The binder covered a patch of the target where two helices and the loop between them presented alanines and isoleucines, bordered by lysines and a glutamate. The target was a putative NAD(P)H nitroreductase from Gracilibacillus, and the binder an 86-residue helical minibinder.

Target sequence: MDLKQLIKDRRSIAAYKEDAVSADLMKELLDVAVWVPNHKMTEPWRFVFVTDETKKKLAEINRDIAKEKAKNASEEELEQIGEIGYQKIMSVPFIIFVINQVNPIEKLIEEDYASASCLIQNFSLLAWEKGLSVFWKTGKLAFCEETADLIRLQDNERVIGLLQVGYPAKDQSPVMRIPATDRITELS

Starting binder: DDFDEDEIDDDLLDDAEDDAEEDNSEIAERVAAAGNSIRGKLQALMDVFAEAAENGDTETATLARLYLLLIAGGLPQVQAVLAQYD

Folding the sequences together gives this model.
């Protein structure tokens, strides 16, 4: 598959087959994905793989978030909503947290985030080439204190994202982009 | 007026659309017809709820309410629509 087609074909599908995802494959793809532009070569990132019992605890956190978010729901609705939230996480074959060390120089924090974002995009393209979809989750589950405690986040670190990885269970049609040529200003 | 998109779980919105294909074709058709935007799909779901509630279609209204609470229960616009039909 050529690079142009890979970039255009990649999707963030969040519905997965039950097939196991190899941790060794994830490590292999991450070793390539880290080859990104990085001002000052800070290399701020590290990764946490979430499996088995830790995944169950993450699913419990998501259950509680879903219930808290459902304001004015009945007790029966809260139990249904919580169970959906729990199973949403349990259905994910492989979960990776991408974590940056927070740069002590404040203006470099944004540049370090940009480098980690490039890393995540590289990883997503590499995974798609292997038949895997990556969903980059940045909601409350990824950033809440309970998750930070669960993954042993340090005081000088921040979560960049929760990556859900799996073999996609459905196709997803592309959402067309406004051509870049429509947004060019040429100054001479 | 604007939706706070941080309060919308867009992967759960996709899941609800898929679940509706099995559970309630009216919800599935209305959400699919809204196009690909998160805001459009959420608005369609709110509209389906309000119409079902007004028409006495309790089954559709109950399911749409559950999806709204799951996806975006923290949004004031969602809570306002749900409160009209308590």
């Amino acid at each position: 598959m050529d690079l142009k087609q890979l970039i255009k074909d990649r999707r963030s599908i969040a519905a997965y087959k039950e097939d196991a995802v190899s941790a060794d494959l994830m490590k292999e793809l991450l070793d390539v994905a880290v080859w990104v532009p990085n001002h000052k070569m800070t290399e701020p990132w590290r990764f946490v793989f979430v499996t088995d019992e830790t995944k169950k605890k993450l699913a419990e956190i998501n259950r509680d978030i879903a219930k808290e978010k459902a304001k004015n729901a009945s007790e029966e609705e809260l139990e249904q909503i919580g169970e959906i939230g729990y199973q949403k996480i349990m259905s994910v074959p492989f979960i990776i947290f991408v974590i940056n060390q927070v740069n002590p120089i404040e203006k470099l924090i944004e540049e370090d985030y940009a480098s980690a974002s490039c890393l995540i995009q590289n990883f997503s393209l590499l995974a798609w080439e292997k038949g895997l979809s990556v969903f980059w989750k940045t909601g409350k589950l990824a950033f809440c204190e309970e998750t930070a405690d669960l993954i042993r986040l340090q005081d000088n670190e921040r979560v960049i994202g929760l990556l859900q990885v799996g073999y996609p269970a459905k196709d997803q049609s592309p959402v067309m982009r406004i051509p870049a040529t429509d947004r060019i200003t040429e100054l001479s | 007026d604007d939706f706070d998109e941080d309060e919308i779980d867009d992967d759960l919105l996709d899941d609800a659309e898929d679940d509706a294909e099995e559970d309630n074709s009216e919800i599935a058709e209305r959400v699919a017809a809204a196009g690909n935007s998160i805001r459009g799909k959420l608005q369609a779901l709110m509209d389906v709820f309000a119409e079902a509630a007004e028409n006495g279609d309790t089954e559709t209204a109950t399911l749409a309410r559950l999806y709204l609470l799951l996806i975006a229960g923290g949004l004031p616009q969602v809570q306002a629509v749900l409160a009209q039909y308590d």

The binder's fourth helix laid Leu66, Leu69 and Leu70 around target Ile81, while acidic residues on its first helix paired with target Lys88, Lys137 and Lys170. All structures and binding outcomes here were computed, and none was measured. Each variant was made from the best design so far, called the parent, and compared with it.

## Variant 1: R65N, G73K

R65N with G73K was predicted to destabilize the complex. Binder Arg65 had formed a salt bridge with target Glu77 and a hydrogen bond to the backbone of target Asn72, while binder Gly73 lay near target Lys69 and Lys71. The variant could not be placed reliably. Losing the bridge or adding a lysine among lysines could each have hurt.

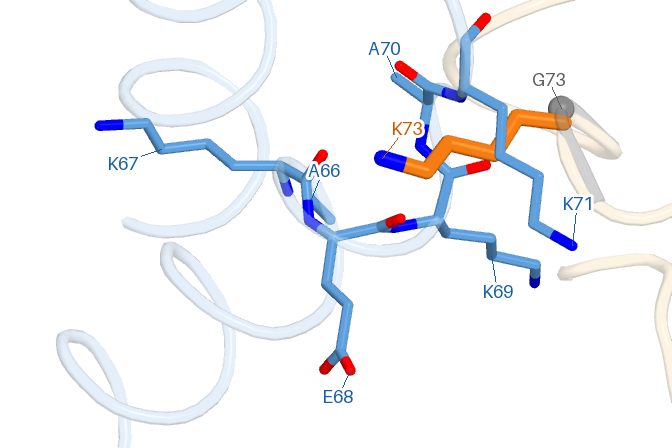
G73K, overlaid on the parent's pose near target Lys69, Ala70 and Lys71, with the old residue gray, the new orange and the target's blue. Only one of the repeated predictions is pictured each time, with dashes for its possible hydrogen bonds; the discussion ignores those that don't recur across predictions.

## Variant 2: A32P, A34Y, R39K, Q77E

Together, A32P, A34Y, R39K and Q77E were predicted to stabilize the complex, and this became the parent. None of these positions touched the target consistently, before or after. Elsewhere, binder Asp9 and Glu21 gained salt bridges to target Lys69 and Lys170, while a few contacts disappeared, including binder Arg65's hydrogen bond. The benefit was presumably indirect, with no single mutation identifiable as its source.

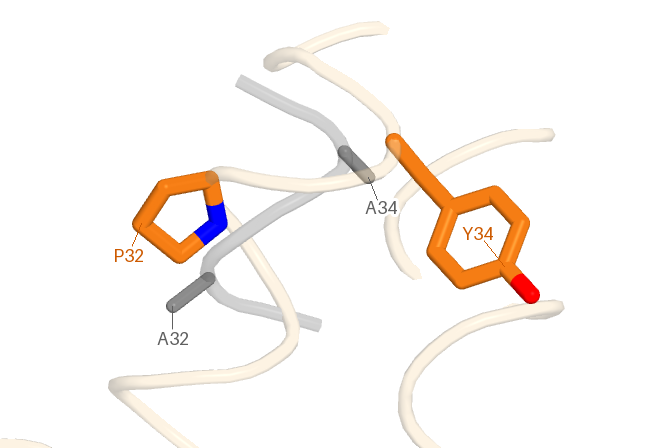
A32P and A34Y, with no target residue close enough to draw.

## Variant 3: D19V, R65F

The prediction for D19V with R65F was a destabilized complex. Binder Asp19 had no regular partner, and Arg65 by now only grazed target Glu77. No dependable pose emerged, but a second setback involving Arg65 suggested that a positive charge suited this spot.

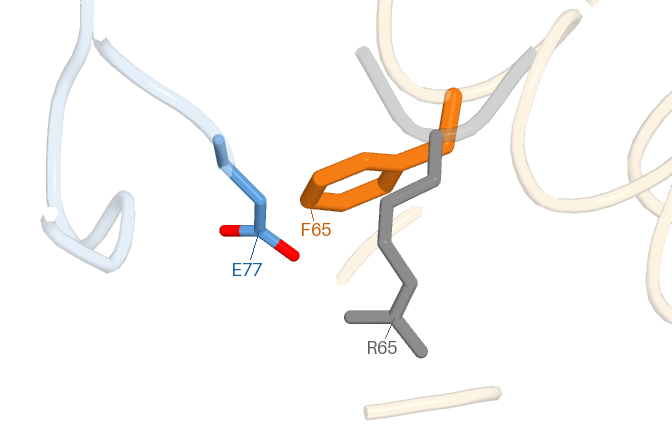
R65F beside target Glu77.

## Variant 4: L12K, E22A

L12K and E22A were predicted to destabilize the complex. Binder position 12 traded a light touch on target Lys69 for equally light ones on Asn62, Ile65 and Ala66, and position 22 still brushed target Ala15. Contacts were even gained elsewhere, so the interface offered no clear explanation.

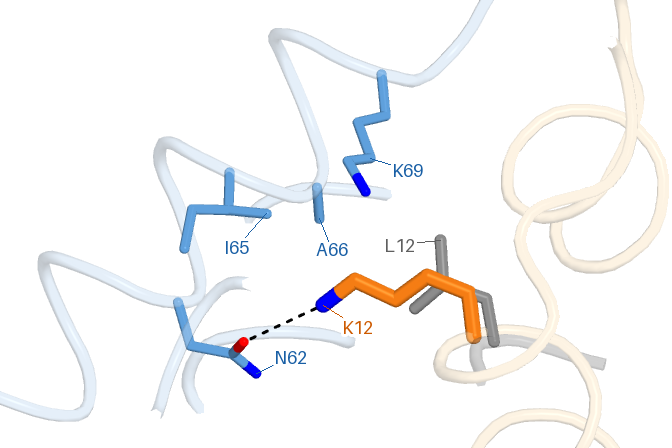
L12K near target Asn62, Ile65, Ala66 and Lys69.

## Variant 5: L75I

L75I left predicted stability about the same, and the parent was kept. Neither isomer engaged the target from this binder loop.

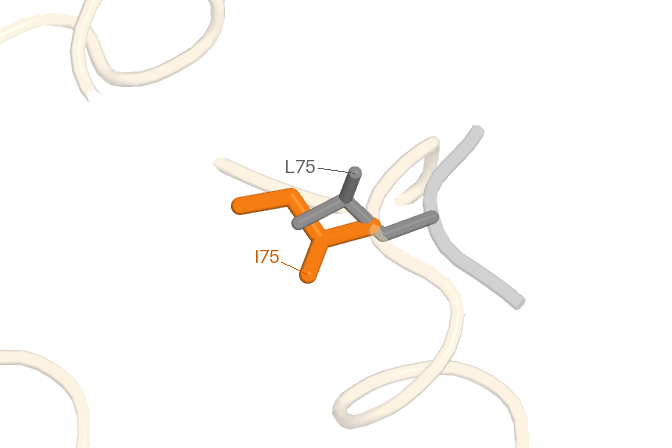
L75I, with no target residue in drawing range.

## Variant 6: D11E, D18Q

D11E with D18Q made little difference to predicted stability and was not adopted. Binder Asp11 had rested against target Lys137, and Asp18 had skimmed target Ala14 and Lys170. Neither replacement held a contact, suggesting that those interactions contributed little.

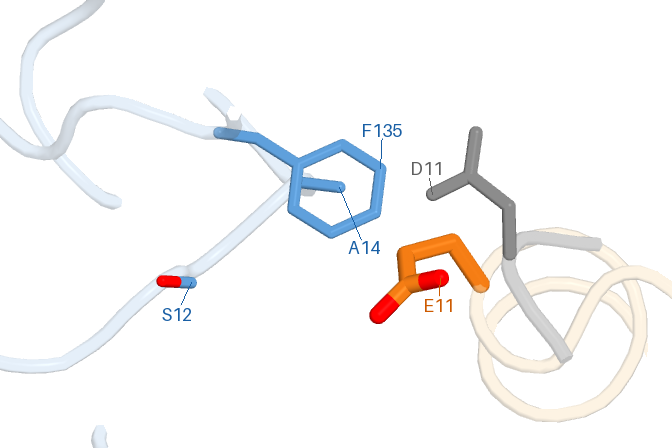
D11E near target Ser12, Ala14 and Phe135, with the parent overlaid on the new pose.

## Variant 7: Q79Y

On its own, Q79Y was predicted to destabilize the complex. Binder Gln79 had leaned against target Asn72, and with tyrosine the binder's placement became uncertain. A flexible amide probably suited this polar target loop better than a bulky ring.

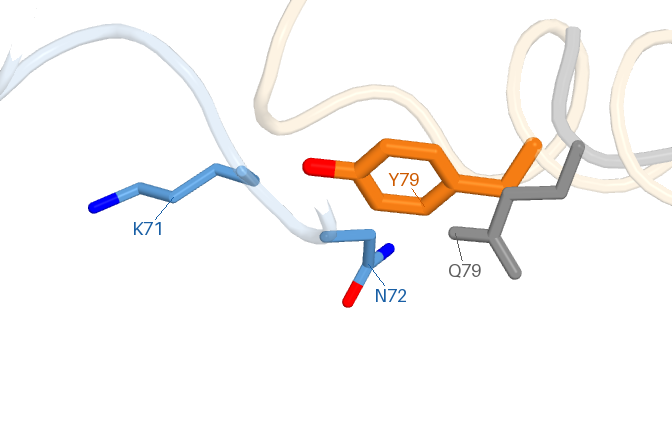
Q79Y beside target Lys71 and Asn72.

## Variant 8: L12V, E21R, L66A, L70A

Combining L12V, E21R, L66A and L70A was predicted to destabilize the complex greatly. Binder Leu66 had covered target Glu77, Gln80, Ile81 and Ile84, and binder Leu70 had met target Ala66 and Ile81. Alanines would leave much of that surface bare, although E21R also reversed a charge paired with target Lys170. The variant had no reliable pose, and these causes could not be separated.

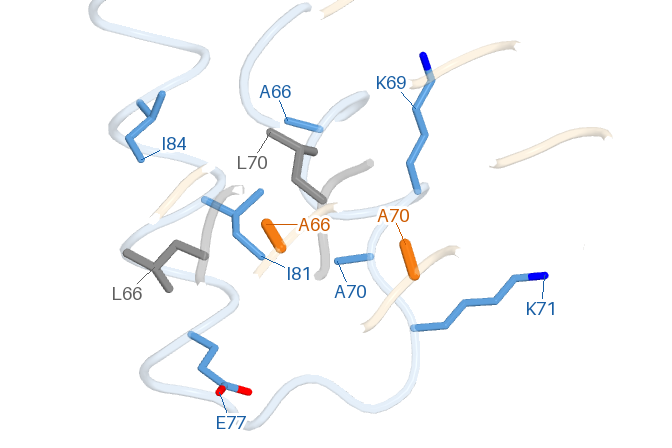
L66A and L70A facing target Ala66, Glu77, Ile81 and Ile84.

## Variant 9: E22Y, L66P

A large destabilization was predicted for E22Y with L66P. Binder Glu22 had only brushed target Ala15, so Leu66 was the likelier loss, though no trustworthy pose was available to check. Proline lacks both leucine's reach toward the target isoleucines and the backbone NH that supports a helix.

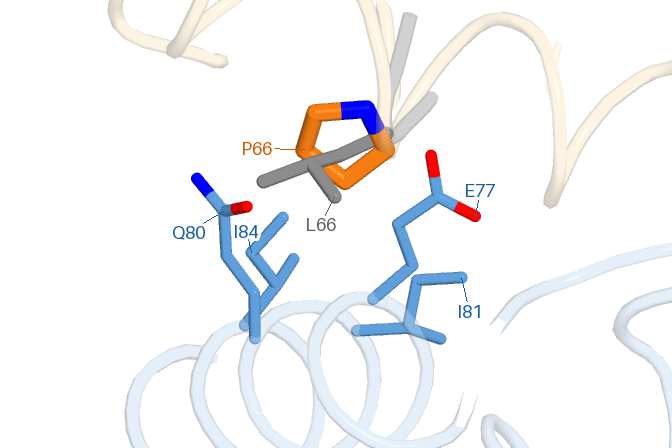
L66P opposite target Glu77, Gln80, Ile81 and Ile84.

## Variant 10: E17L, D18F

E17L with D18F was predicted to stabilize the complex greatly, and both were carried forward. Where binder Asp18 had made only glancing contact, Phe18 lay against target Lys170, whose salt bridge to binder Glu21 was lost. An aromatic ring can cover a lysine's hydrocarbon stem, which may explain a gain not seen with glutamine here. Binder Leu17 found no lasting partner, but its contribution could not be excluded.

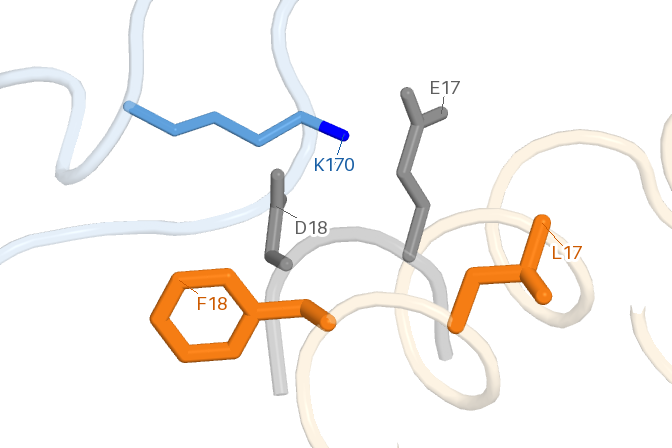
D18F and E17L with target Lys170, the parent overlaid on the new pose.

## Variant 11: D9Q, D11W

D9Q and D11W strongly destabilized the predicted complex. Binder Gln9 turned a faint contact with target Lys69 into packing and a hydrogen bond, while position 11 left target Phe135 for that same lysine. Since glutamate had been tolerated at 11, tryptophan's bulk or the removal of two negative charges near target lysines may have been responsible.

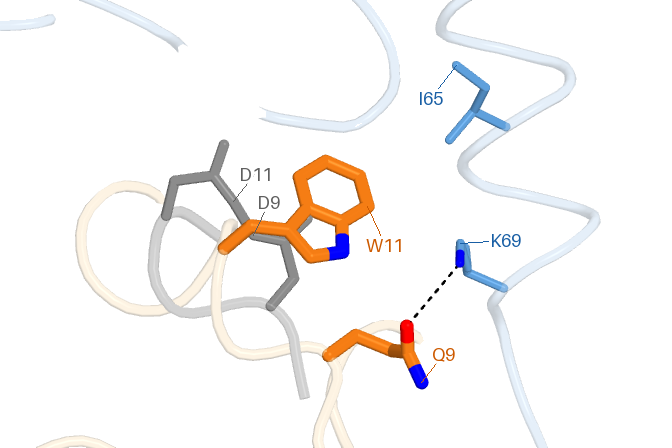
D11W and D9Q near target Ile65 and Lys69, with the parent overlaid on the new pose.

## Variant 12: D6E, D23N

The pair D6E and D23N was predicted to destabilize the complex. Neither loop position held the target before or after, yet the binder shifted. It gained contacts around its first helix, while its Leu66 lost target Ile84 and its Leu69 lost a backbone hydrogen bond to target Lys71. That may have been a poor trade, though why it happened was unclear.

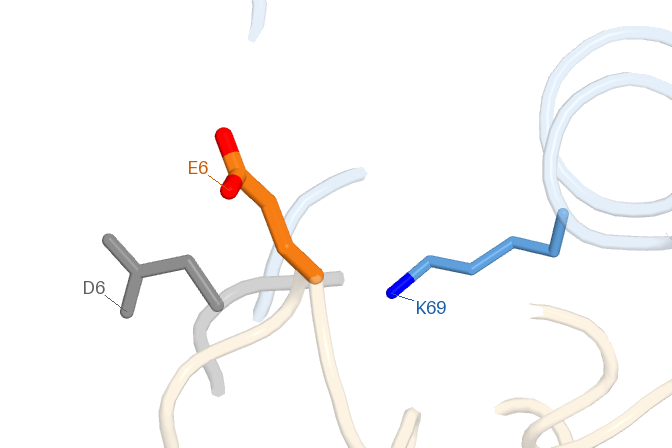
D6E and target Lys69, with the parent superimposed on the new pose.

## Variant 13: E7S, N36R, L69V, L70A

With E7S, N36R, L69V and L70A, the complex was predicted to be greatly destabilized. Binder Leu69 had nestled against target Ala73 and Glu77, and binder Leu70 against target Ala66 and Ile81, whereas the other two positions made little or no contact. No pose could be trusted, but shortening both leucines was the plausible cause.

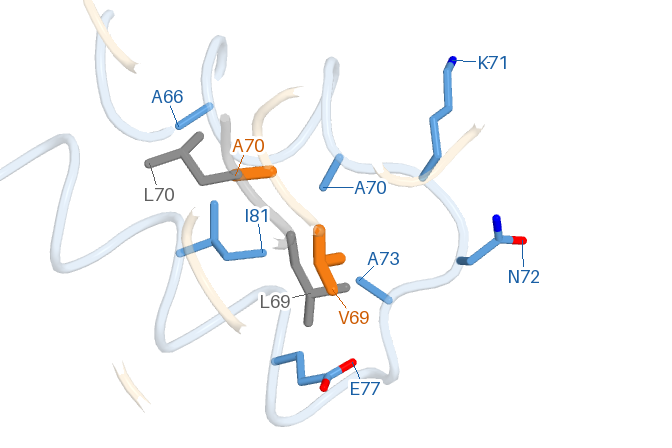
L69V and L70A near target Ala66, Lys71, Ala73, Glu77 and Ile81.

## Variant 14: L12I, Y67N, L69F, L70N

L12I, Y67N, L69F and L70N were predicted to destabilize the complex severely. All four replaced contacting residues, including binder Leu12 on target Lys88 and binder Tyr67 on target Ile84. The new arrangement was uncertain, but asparagines at 67 and 70 would be polar partners for a nonpolar patch, and phenylalanine may have crowded position 69.

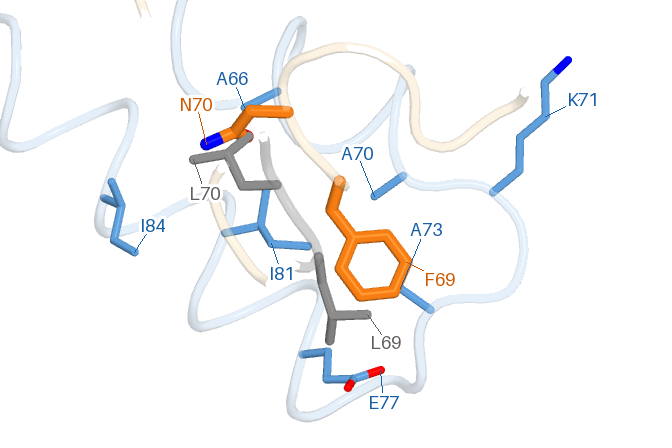
L69F and L70N near target Ala66, Ala73, Ile81 and Ile84.

## Variant 15: E7K, L12M, L69A, G74N

Strong destabilization was predicted for E7K, L12M, L69A and G74N together. Alanine would give up much of binder Leu69's packing, and asparagine might fit poorly where binder Gly74 skirted target Lys71 and Asn72. With four mutations and no dependable pose, both explanations remained tentative.

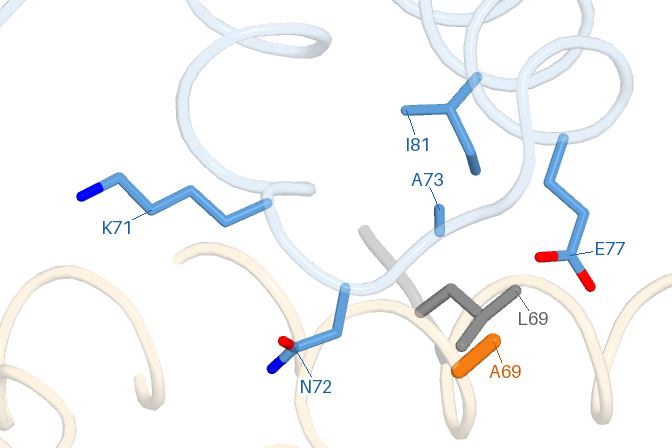
L69A beside target Lys71, Asn72, Ala73, Glu77 and Ile81.

## Variant 16: E59D

E59D was predicted to stabilize the complex and entered the parent. It shortened an acidic side chain on the binder's fourth helix. Neither version touched the target steadily, so contacts did not explain the gain.

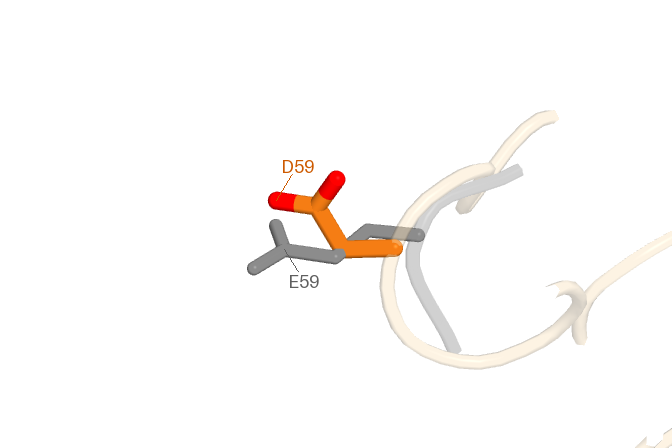
E59D, with no target residue near enough to show.

## Variant 17: R30L

R30L destabilized the modelled complex and was dropped. Neither arginine nor leucine engaged the target from the binder's second helix, leaving the result unexplained by contacts.

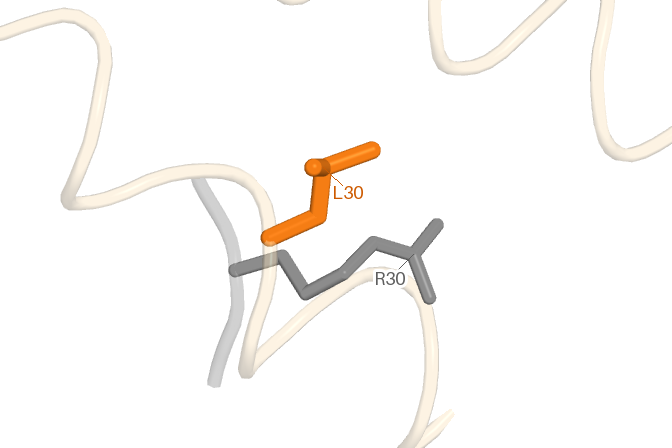
R30L, with no target residue within drawing distance.

## Variant 18: A20L, L70Y

A20L with L70Y was predicted to stabilize the complex, and both were kept. Binder Tyr70 retained leucine's contacts with target Ala66, Lys69 and Ile81 and reached Ile84 as well, although binder Asp9 lost its salt bridge to target Lys69. Wider coverage of the nonpolar patch would fit the poor results of variants with alanine or asparagine here. Binder position 20 stayed out of steady contact, but the two mutations were never separated.

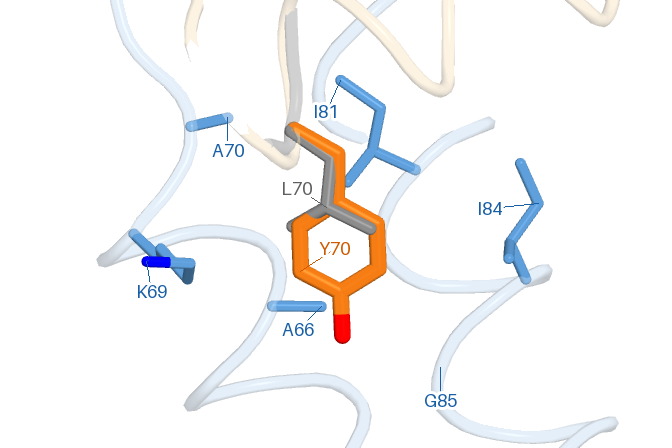
L70Y against target Ala66, Lys69, Ile81 and Ile84.

## The resulting binder

Variant 18 was the best design overall, predicted to form a far more stable complex than the starting binder, with a confidently modelled interface. It carried E17L, D18F, A20L, A32P, A34Y, R39K, E59D, L70Y and Q77E.

Final binder: DDFDEDEIDDDLLDDALFDLEEDNSEIAERVPAYGNSIKGKLQALMDVFAEAAENGDTDTATLARLYLLYIAGGLPEVQAVLAQYD

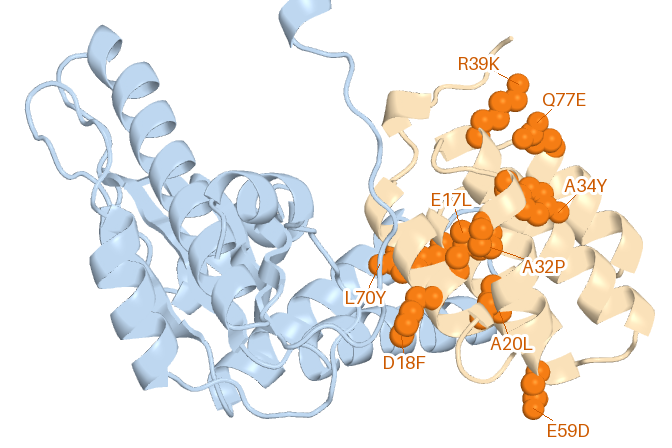
The final complex, with the target pale blue, the binder pale orange and side chains changed from the start as orange spheres.

The predictions favored large hydrophobic side chains on the binder's fourth helix, over and around target Ile81 and Ile84: leucines at 66 and 69 and tyrosines at 67 and 70, with the backbone of 69 bonded to target Lys71. At the rim, they favored binder Arg65 opposite target Glu77, glutamine over tyrosine at 79, and an aromatic ring at 18 against target Lys170. Binder Asp11 met target Phe135, and binder Asp15, never varied, paired with target Lys88.

The predictions disfavored variants that shrank the central leucines, put proline or polar residues among them, or replaced the binder's acids at 9 and 11 with glutamine and tryptophan. Most of these preferences came from combined mutations, but together they pointed to a well-filled hydrophobic center with charged and aromatic partners around its edge.